Study Guide: Reading the Interface Between a Three-Helix Minibinder and a Thioredoxin Family Protein

Target, a thioredoxin family protein from an unclassified actinomycetote: MKIELLGIPDGRTAALERVVLEALTRLGRTGEAELSRVEDMTAMIARGVRQPPALRVDGVVVCRRRVPTVDEVVAWLGGGEGAGTE
Starting binder, a minibinder of 92 residues: QSIASYQKKLKKLEKKAKKAVKGIDGQALFNVLAAMSQAADDMIKDAVGEGGDPNANTPEAKRARAVKAKAQKKMKKLNKLYKKLKEERRNQ

The two are predicted to dock like this:
Amino acid sequence: MKIELLGIPDGRTAALERVVLEALTRLGRTGEAELSRVEDMTAMIARGVRQPPALRVDGVVVCRRRVPTVDEVVAWLGGGEGAGTE
Amino acid sequence: QSIASYQKKLKKLEKKAKKAVKGIDGQALFNVLAAMSQAADDMIKDAVGEGGDPNANTPEAKRARAVKAKAQKKMKKLNKLYKKLKEERRNQ
Repeated sequence: MKIELLGIPDGRTAALERVVLEALTRLGRTGEAELSRVEDMTAMIARGVRQPPALRVDGVVVCRRRVPTVDEVVAWLGGGEGAGTE
Repeated sequence: QSIASYQKKLKKLEKKAKKAVKGIDGQALFNVLAAMSQAADDMIKDAVGEGGDPNANTPEAKRARAVKAKAQKKMKKLNKLYKKLKEERRNQ
């Protein structure tokens, strides 16, 4: 699972990273994720991201222009598996 | 729109980007660089026509790609200068 954090080096990007790390911890998947940062403005634009901060999972932008909640990221990364079947 | 009209738009955007760089305004710079990228992409689309090949070997497509390449080079220079000025400000 490849996770990309796209943002200029600022507080919103730092918050995005904290949210993603917490979500991975709740899912027990920190060892399964390849987490990387794209901080360069032209590199972000080359990847089609024109509204940072953005979260990209396995090549799909799942969130842009805001920092999502931990619950939202858990849902996106977990596919609902953490919700239980009961 | 013609390639010349896009060149004029890109020149205006470059001026705005230089202002954002001088002010060390990262969000303003990003917004302008994104607009420059969009304008360059729109220029290619217009030069090849809707559904056309962006890599077409026509004179119009080649000229549009050259203008886009120049714009991209300017965007990279502005981004590099911004990083330098921001780093210098942090070290003061």

The target site combines a helix carrying Met41, Thr42, Met44 and Ile45 with loops carrying Ile8, Pro9, Asp10, Glu39, Asp40, Val49, Arg50, Gln51 and Pro52. It is therefore a greasy patch edged by acidic Glu39 and Asp40 on one side and basic Arg50 on another.

The starting binder meets it with helices 2 and 3. On helix 2, Leu29, Phe30 and Leu33 cover Met41, with Phe30 also reaching Met44, Ile45, Arg50 and Pro52. Ala34 lies against Arg50, Ser37 and Gln38 hydrogen-bond to it, and Asp41 forms a salt bridge with it. On helix 3, Met75 touches Ile45, Asn79 hydrogen-bonds to Asp40 and contacts Thr42, Tyr82 covers Met41, Lys83 pairs with Asp40, and Lys86 hydrogen-bonds to the backbone of Pro9.

All structures here are computed models, and every stated effect on binding is likewise a calculation, not a laboratory measurement. "The parent" means the best design so far; each trial changes it, and a variant replaces it only if it ranks higher.

1. Q: How should the A34E + K76E + N79M + Y82H variant be ranked against the parent in binding the target?
A: Far below it, by prediction; the parent stays. In the parent, Ala34 lies against target Arg50, Lys76 sits near Thr42, Asn79 hydrogen-bonds to Asp40, and Tyr82 covers Met41. The model finds no reliable placement for the variant, so its new contacts cannot be read. One likely cost is at position 79, where methionine cannot replace asparagine's hydrogen bond.

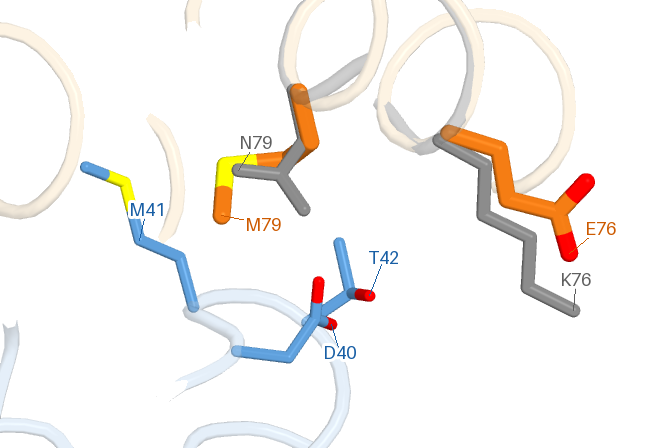
Close-up of N79M and K76E laid onto the parent's pose, with the old side chains gray, the new ones orange, and target Asp40, Met41 and Thr42 blue. In every panel, a dashed line is a polar contact in that particular model; the text follows the consensus of the predictions, so the two can differ.

2. Q: Should I prioritize G26M + A34W + D41Q + M75S when choosing which binders to make?
A: No, deprioritize it; predicted binding falls, and the parent is kept. Gly26 has only slight contact with target Ile8 and Met41, Ala34 rests on Arg50, Asp41 pairs with Arg50, and Met75 touches Ile45. The variant's docking is too uncertain to show what replaces these. Glutamine is neutral, so losing the charge pair with Arg50 probably contributes.

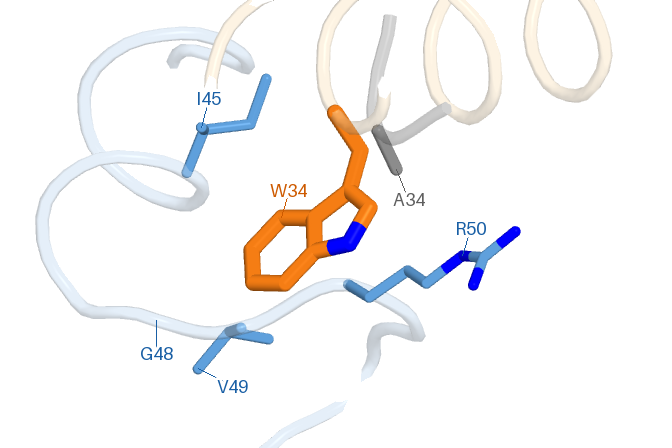
Close-up of A34W with target Ile45, Gly48, Val49 and Arg50.

3. Q: Is the S37T + M75F + Y82S + K86L variant worth synthesizing if my goal is tighter predicted binding?
A: No, it is predicted to bind far worse, and the parent carries on. Ser37 hydrogen-bonds to target Arg50, Met75 covers Ile45, Tyr82 covers Met41, and Lys86 hydrogen-bonds to the backbone of Pro9. No dependable arrangement emerges after the substitutions. Leucine at 86 cannot make the lysine's hydrogen bond, a plausible part of the loss.

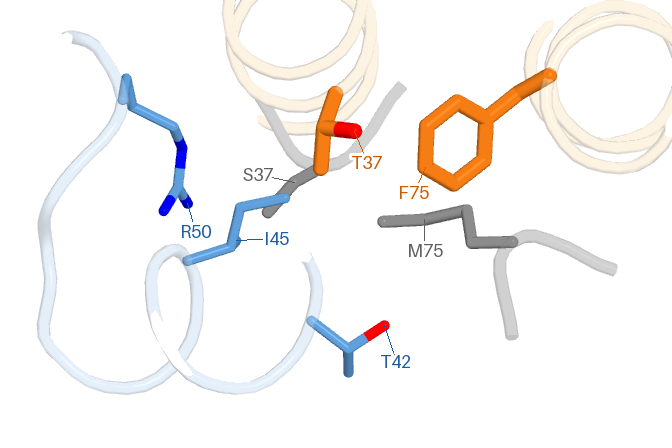
Close-up of S37T and M75F with target Thr42, Ile45 and Arg50.

4. Q: For binding to the target, is the L29I + L33M + A34K + S37E variant an upgrade or a downgrade?
A: A large downgrade, as modelled; the parent is unchanged. All four positions are on helix 2: Leu29 and Leu33 against target Met41, Ala34 and Ser37 at Arg50. The variant's binding position is unresolved. Lysine at 34 brings positive charge toward positive Arg50, which may hurt, though the four effects cannot be separated.

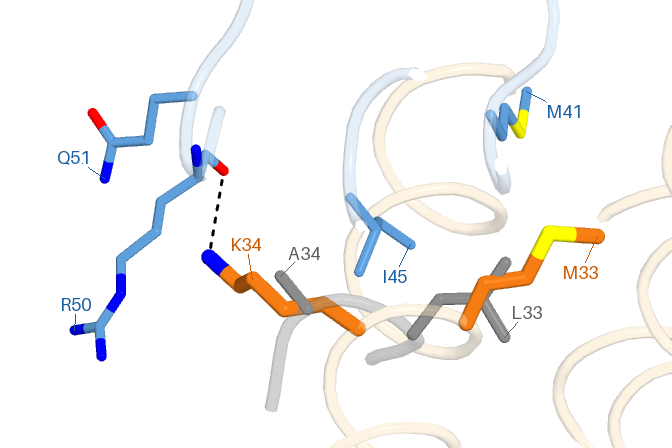
Close-up of A34K and L33M with target Met41, Ile45, Arg50 and Gln51.

5. Q: How should the L29N + S37D + D41M + M75L variant be ranked against the parent in binding the target?
A: Below it, by prediction, so the parent remains. Leu29 covers target Met41, Ser37 and Asp41 both hold Arg50, and Met75 touches Ile45. The model gives no trustworthy view of the new side chains at the site. Asparagine at 29 is polar where the parent offers Met41 a greasy partner, a probable weakness.

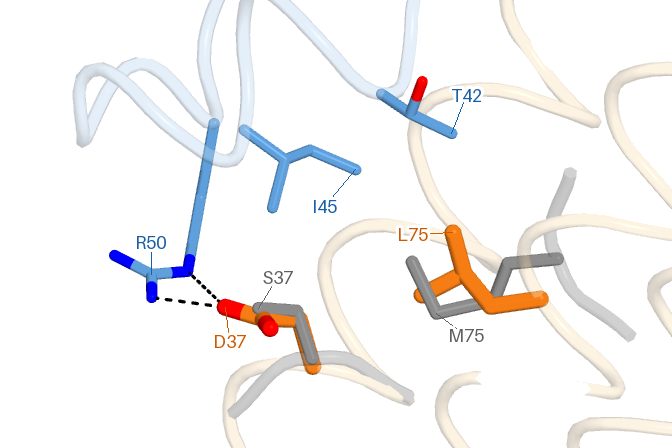
Close-up of S37D and M75L with target Thr42, Ile45 and Arg50.

6. Q: Should I prioritize F30W + L33Y + S37G + N79D when choosing which binders to make?
A: No, deprioritize it; binding is predicted to drop, and the parent stands. Phe30 is the broadest contact, spanning target Met41, Met44, Ile45, Arg50 and Pro52. Leu33 covers Met41, Ser37 hydrogen-bonds to Arg50, and Asn79 to Asp40. The variant cannot be placed with confidence. Aspartate at 79 would set negative charge near negative Asp40, a likely penalty.

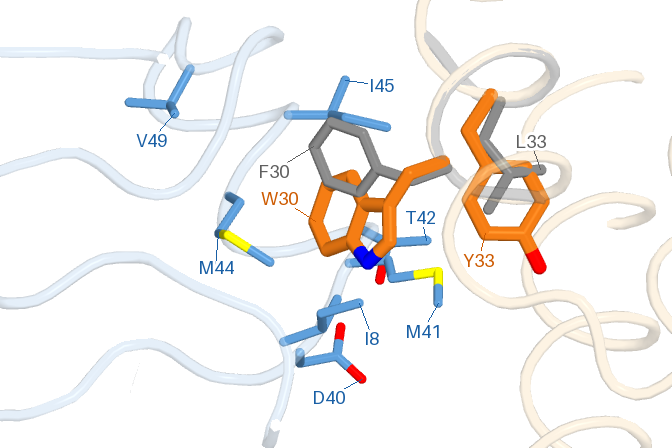
Close-up of F30W and L33Y laid onto the parent's pose, with target Ile8, Asp40, Met41, Thr42, Met44, Ile45 and Val49.

7. Q: Is the A20V + G26L + L29V + L33F variant worth synthesizing if my goal is tighter predicted binding?
A: Yes, likely worth it; predicted binding is far better, and this variant becomes the parent. Gly26 scarcely meets the target, whereas Leu26 covers Ile8 and Pro9. Leu33 reaches only Met41, whereas Phe33 also covers Thr42 and Ile45. Val29 keeps the Met41 contact, and residue 20 touches nothing before or after. Elsewhere, Gln27 gains Ile8, and Asn79 trades its packing on Thr42 for Met41, adding a hydrogen bond to that residue's backbone. The larger nonpolar side chains at 26 and 33 plausibly help, but no trial tests either alone.

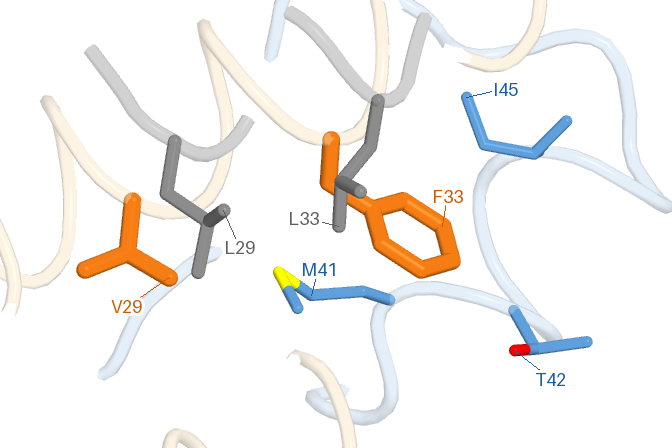
Close-up of L33F and L29V with target Met41, Thr42 and Ile45.

8. Q: For binding to the target, is the F33W + Q38K + Y82R + K83G variant an upgrade or a downgrade?
A: A large downgrade, by prediction; the trial 7 design stays the parent. Phe33 covers target Met41, Thr42 and Ile45, and Gln38 hydrogen-bonds to Arg50. Tyr82 touches Ile8, Glu39 and Met41 and hydrogen-bonds to the backbone of Glu39, while Lys83 pairs with Asp40. The variant's interface is left undefined. Glycine at 83 has no charge to offer Asp40, a probable loss.

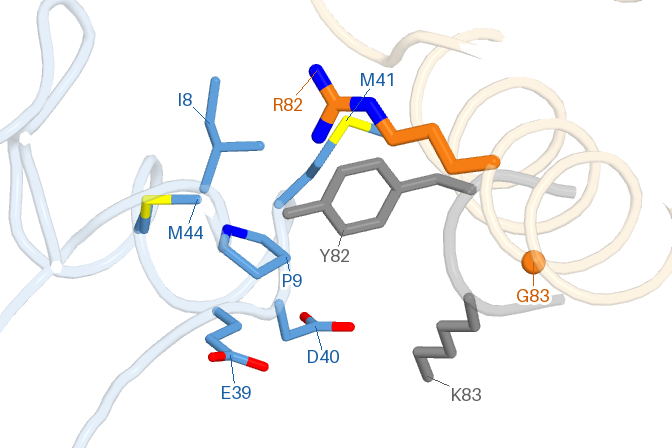
Close-up of Y82R and K83G laid onto the parent's pose, with target Ile8, Pro9, Glu39, Asp40, Met41 and Met44.

9. Q: How should the Q27M + S37A + N79M + K86Y variant be ranked against the parent in binding the target?
A: Far below it, the model suggests, so the parent holds. Gln27 touches target Ile8, and Ser37 is only marginally near Ile45 and Arg50. Asn79 hydrogen-bonds to Asp40, Thr42 and the backbone of Met41; Lys86 rests on Pro9 and pairs with Glu39. No firm pose exists for the variant. Tyrosine at 86 lacks the positive charge that answers Glu39, which may matter.

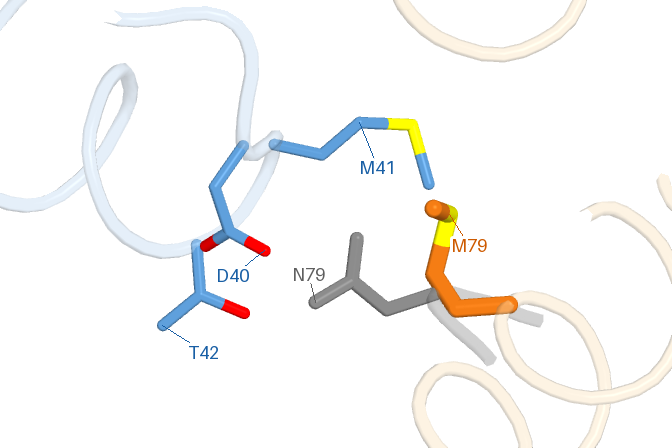
Close-up of N79M laid onto the parent's pose, with target Asp40, Met41 and Thr42.

10. Q: Should I prioritize D25S + Q27E + Q38N + N79Q when choosing which binders to make?
A: No, deprioritize it; predicted binding falls, and the parent is retained. Here the new contacts are readable, and the binder shifts. Residue 25 touches nothing either way. Glu27 loses target Ile8, and Asn38 keeps only a faint touch on Arg50. Gln79 hydrogen-bonds to the backbones of Glu39 and Met41 but gives up its hydrogen bonds to Asp40 and Thr42. Leu26 loses Pro9, and Phe33 loses Thr42 and Ile45, while Met75 gains Thr42. Asparagine's shorter side chain may explain the weaker hold at 38.

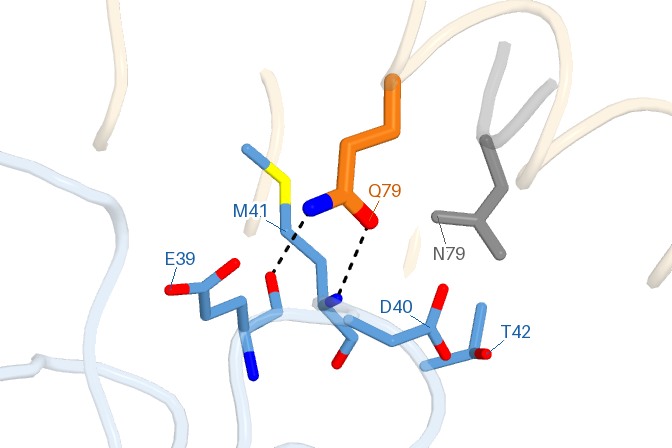
Close-up of N79Q with target Glu39, Asp40, Met41 and Thr42.

11. Q: Is the L26A + V29Y + F33A + L78Q variant worth synthesizing if my goal is tighter predicted binding?
A: No, it is predicted to bind far worse; the parent is unchanged. Leu26 covers target Ile8 and Pro9, Val29 covers Met41, Phe33 covers Met41, Thr42 and Ile45, and Leu78 has a slight touch on Met41. The variant yields no clear docked position. Alanine at 26 and 33 offers far less nonpolar surface, a likely contributor.

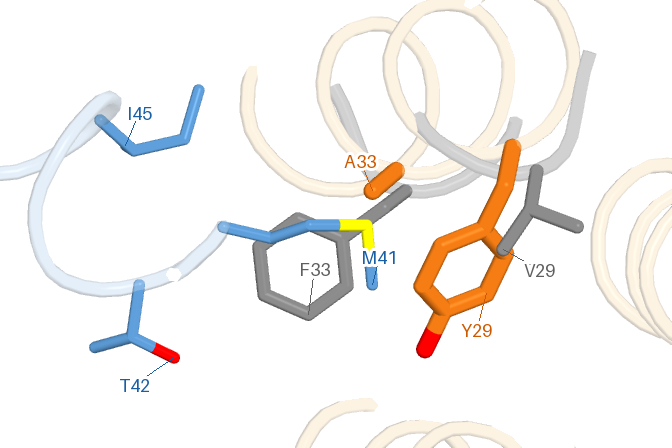
Close-up of F33A and V29Y laid onto the parent's pose, with target Met41, Thr42 and Ile45.

12. Q: For binding to the target, is the A35D + A56S + L81A + E88K variant an upgrade or a downgrade?
A: An upgrade, as predicted; this variant becomes the parent. Residue 35 is on helix 2, 56 in a loop, and 81 and 88 on helix 3. None steadily touches the target before or after, so the contacts do not explain the gain, nor show which substitution matters.

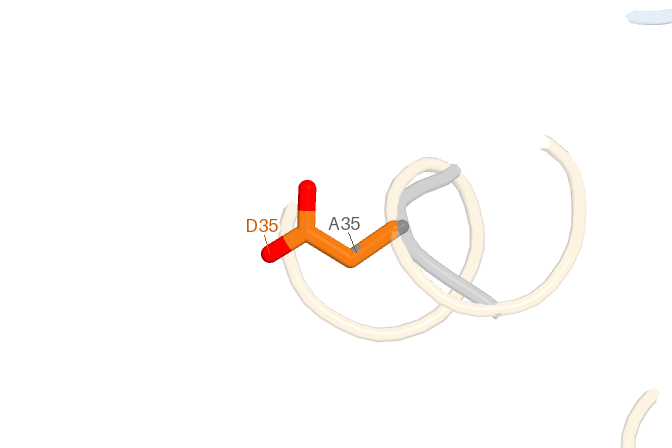
Close-up of A35D, with no target residue close enough to be drawn.

13. Q: How should the F33L + P54V + N79D + L85A variant be ranked against the parent in binding the target?
A: Far below it, by prediction; the trial 12 design stays the parent. Leu33 keeps target Met41 but loses Thr42 and Ile45. Asp79 still hydrogen-bonds to the backbone of Met41, yet its negative charge now sits close to Asp40, where Asn79 had a hydrogen bond. Residues 54 and 85 touch nothing. The binder shifts: Leu26 swaps Pro9 for Met41, Gln27 swaps Ile8 for Gln51 and the backbone of Arg50, and Phe30 loses Ile8. Repulsion between the two aspartates is a reasonable suspect.

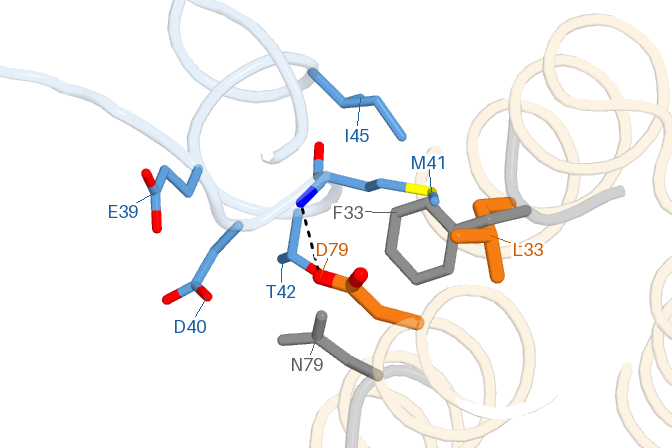
Close-up of N79D and F33L with target Glu39, Asp40, Met41, Thr42 and Ile45.

14. Q: Should I prioritize G23E + F33L + A71W + K88E when choosing which binders to make?
A: No, deprioritize it; binding is predicted to fall a long way, and the parent stays. Only Phe33 touches the target, at Met41, Thr42 and Ile45; residues 23, 71 and 88 do not. The variant's pose is not reliable. Leucine's smaller, non-aromatic side chain may cover less of that patch, but the other three substitutions could also be responsible.

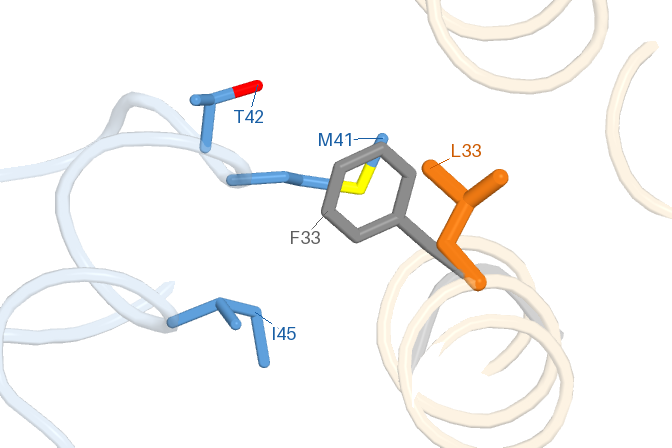
Close-up of F33L laid onto the parent's pose, with target Met41, Thr42 and Ile45.

15. Q: Is the Q27K + F33E + A34P + K83F variant worth synthesizing if my goal is tighter predicted binding?
A: No, by prediction it binds far worse, so the parent is kept. Gln27 touches target Ile8, Phe33 covers Met41, Thr42 and Ile45, Ala34 grazes Ile45 and Arg50, and Lys83 pairs with Asp40. Nothing certain can be said of the new contacts. Glutamate at 33 puts a charge against a mostly greasy patch, a likely handicap.

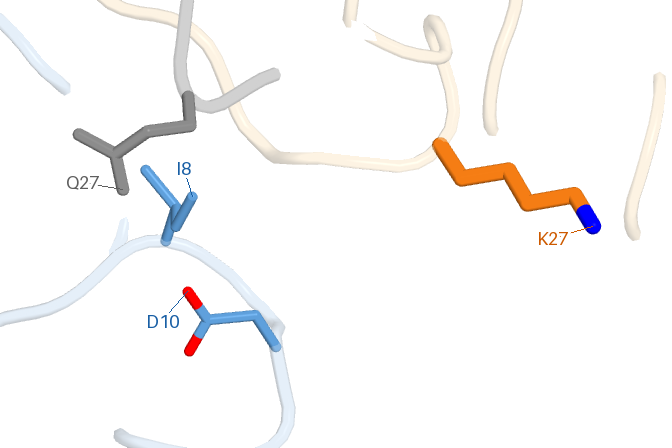
Close-up of Q27K laid onto the parent's pose, with target Ile8 and Asp10.

16. Q: For binding to the target, is the L26F + F30V + Y82H + K86S variant an upgrade or a downgrade?
A: A large downgrade, in the model's estimate; the parent remains. Leu26 covers target Ile8 and Pro9, and Phe30 spans Ile8, Met41, Met44, Arg50 and Pro52. Tyr82 touches Glu39 and Met41 and hydrogen-bonds to the backbone of Glu39; Lys86 rests on Pro9 and pairs with Glu39. The variant settles into no convincing position. Valine is much smaller than phenylalanine, so coverage at 30 probably shrinks.

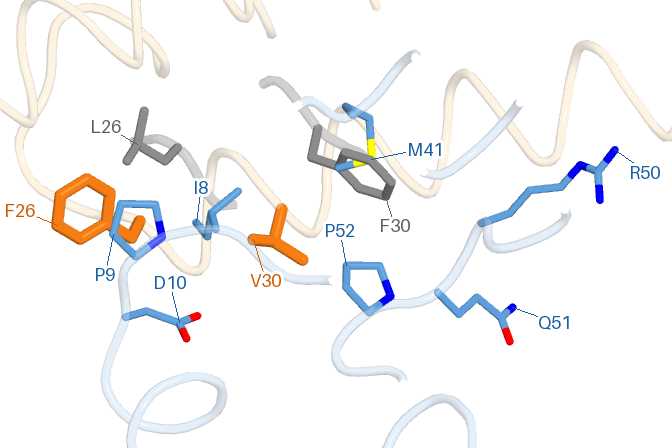
Close-up of F30V and L26F with target Ile8, Pro9, Asp10, Met41, Arg50, Gln51 and Pro52.

17. Q: How should the L26V + F30L + D41Y + R89Q variant be ranked against the parent in binding the target?
A: Far below it, by prediction, and the parent is unchanged. Leu26 and Phe30 hold the greasy surface as in trial 16, Asp41 pairs with target Arg50, and Arg89 hydrogen-bonds to the backbone of Pro9. The variant's placement stays ambiguous. Tyrosine at 41 is neutral, so the salt bridge to Arg50 is presumably lost.

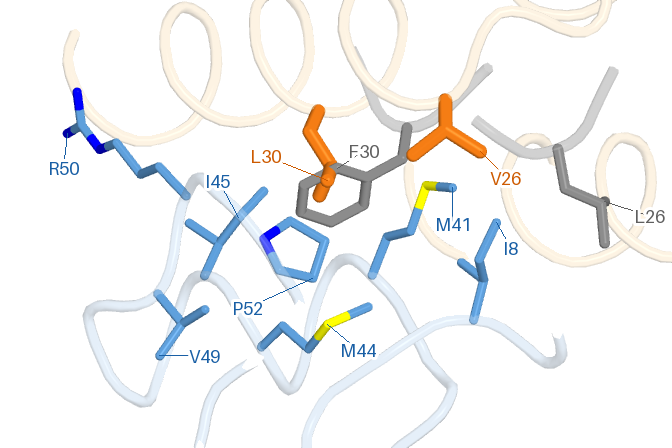
Close-up of F30L and L26V with target Ile8, Met41, Met44, Ile45, Val49, Arg50 and Pro52.

18. Q: Should I prioritize F30L + A34L + Q38F + D41R when choosing which binders to make?
A: No, deprioritize it; predicted binding falls, and the parent stays. Leu30 keeps target Ile8, Met41, Met44 and Pro52 but loses Arg50. Leu34 gains Ile45 and Pro52, and Phe38 covers Ile45, Gly48, Val49 and Arg50 but gives up the hydrogen bond to Arg50. Arg41 has no steady contact. Ser37 gains Ile45, while Val29 loses Met41, Phe33 loses Thr42, and Asn79 loses its hydrogen bond to Asp40. Swapping Asp41's negative charge for a positive one near Arg50 likely costs more than the added greasy contact returns.

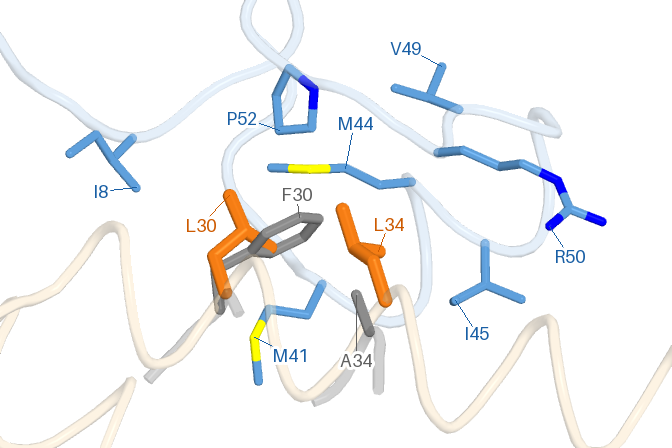
Close-up of F30L and A34L with target Ile8, Met41, Met44, Ile45, Val49, Arg50 and Pro52.

The overall best is the trial 12 design, predicted to bind far better than the start. It carries A20V + G26L + L29V + L33F + A35D + A56S + L81A + E88K.

Final binder: QSIASYQKKLKKLEKKAKKVVKGIDLQAVFNVFADMSQAADDMIKDAVGEGGDPNSNTPEAKRARAVKAKAQKKMKKLNKAYKKLKEKRRNQ

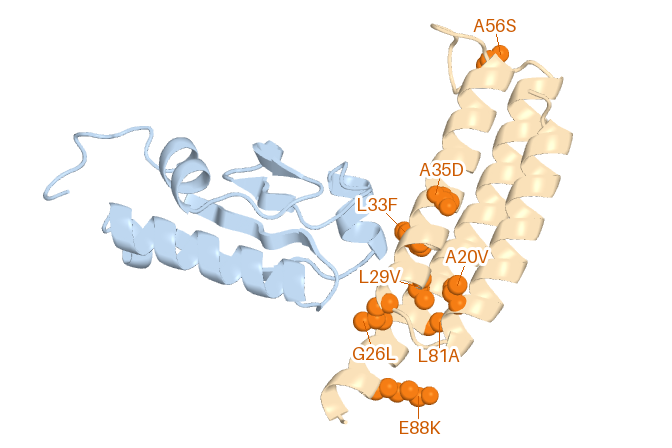
The whole final complex, with the target pale blue, the binder pale orange, and the side chains that differ from the start shown as orange spheres.

What this target wants from a binder

The predictions favor a nonpolar face on helix 2: Leu26 on target Ile8 and Pro9, Val29 on Met41, Phe30 across Ile8, Met41, Met44, Arg50 and Pro52, and Phe33 on Met41, Thr42 and Ile45. Every replacement tried for Phe30, and every one tried for Phe33 once it was in place, sits in a lower-ranked variant, though always alongside other substitutions.

Around that face, they favor matched polarity. Negative Asp41 suits Arg50, helped by Gln38 and Ser37. On helix 3, positive Lys83 suits Asp40, and Lys86 and Arg90 suit Glu39. Asn79 hydrogen-bonds to Asp40, Tyr82 to the backbone of Glu39, and Arg89 to that of Pro9.

What to avoid, on this evidence, is losing charge at 41, 83 or 86, placing an acid at 79 beside Asp40, or shrinking the side chains at 26, 30 and 33. These are leads rather than proofs, because no substitution was tried alone. Trial 12 adds a caution: residues that never touch the target can accompany a predicted gain that contacts leave unexplained.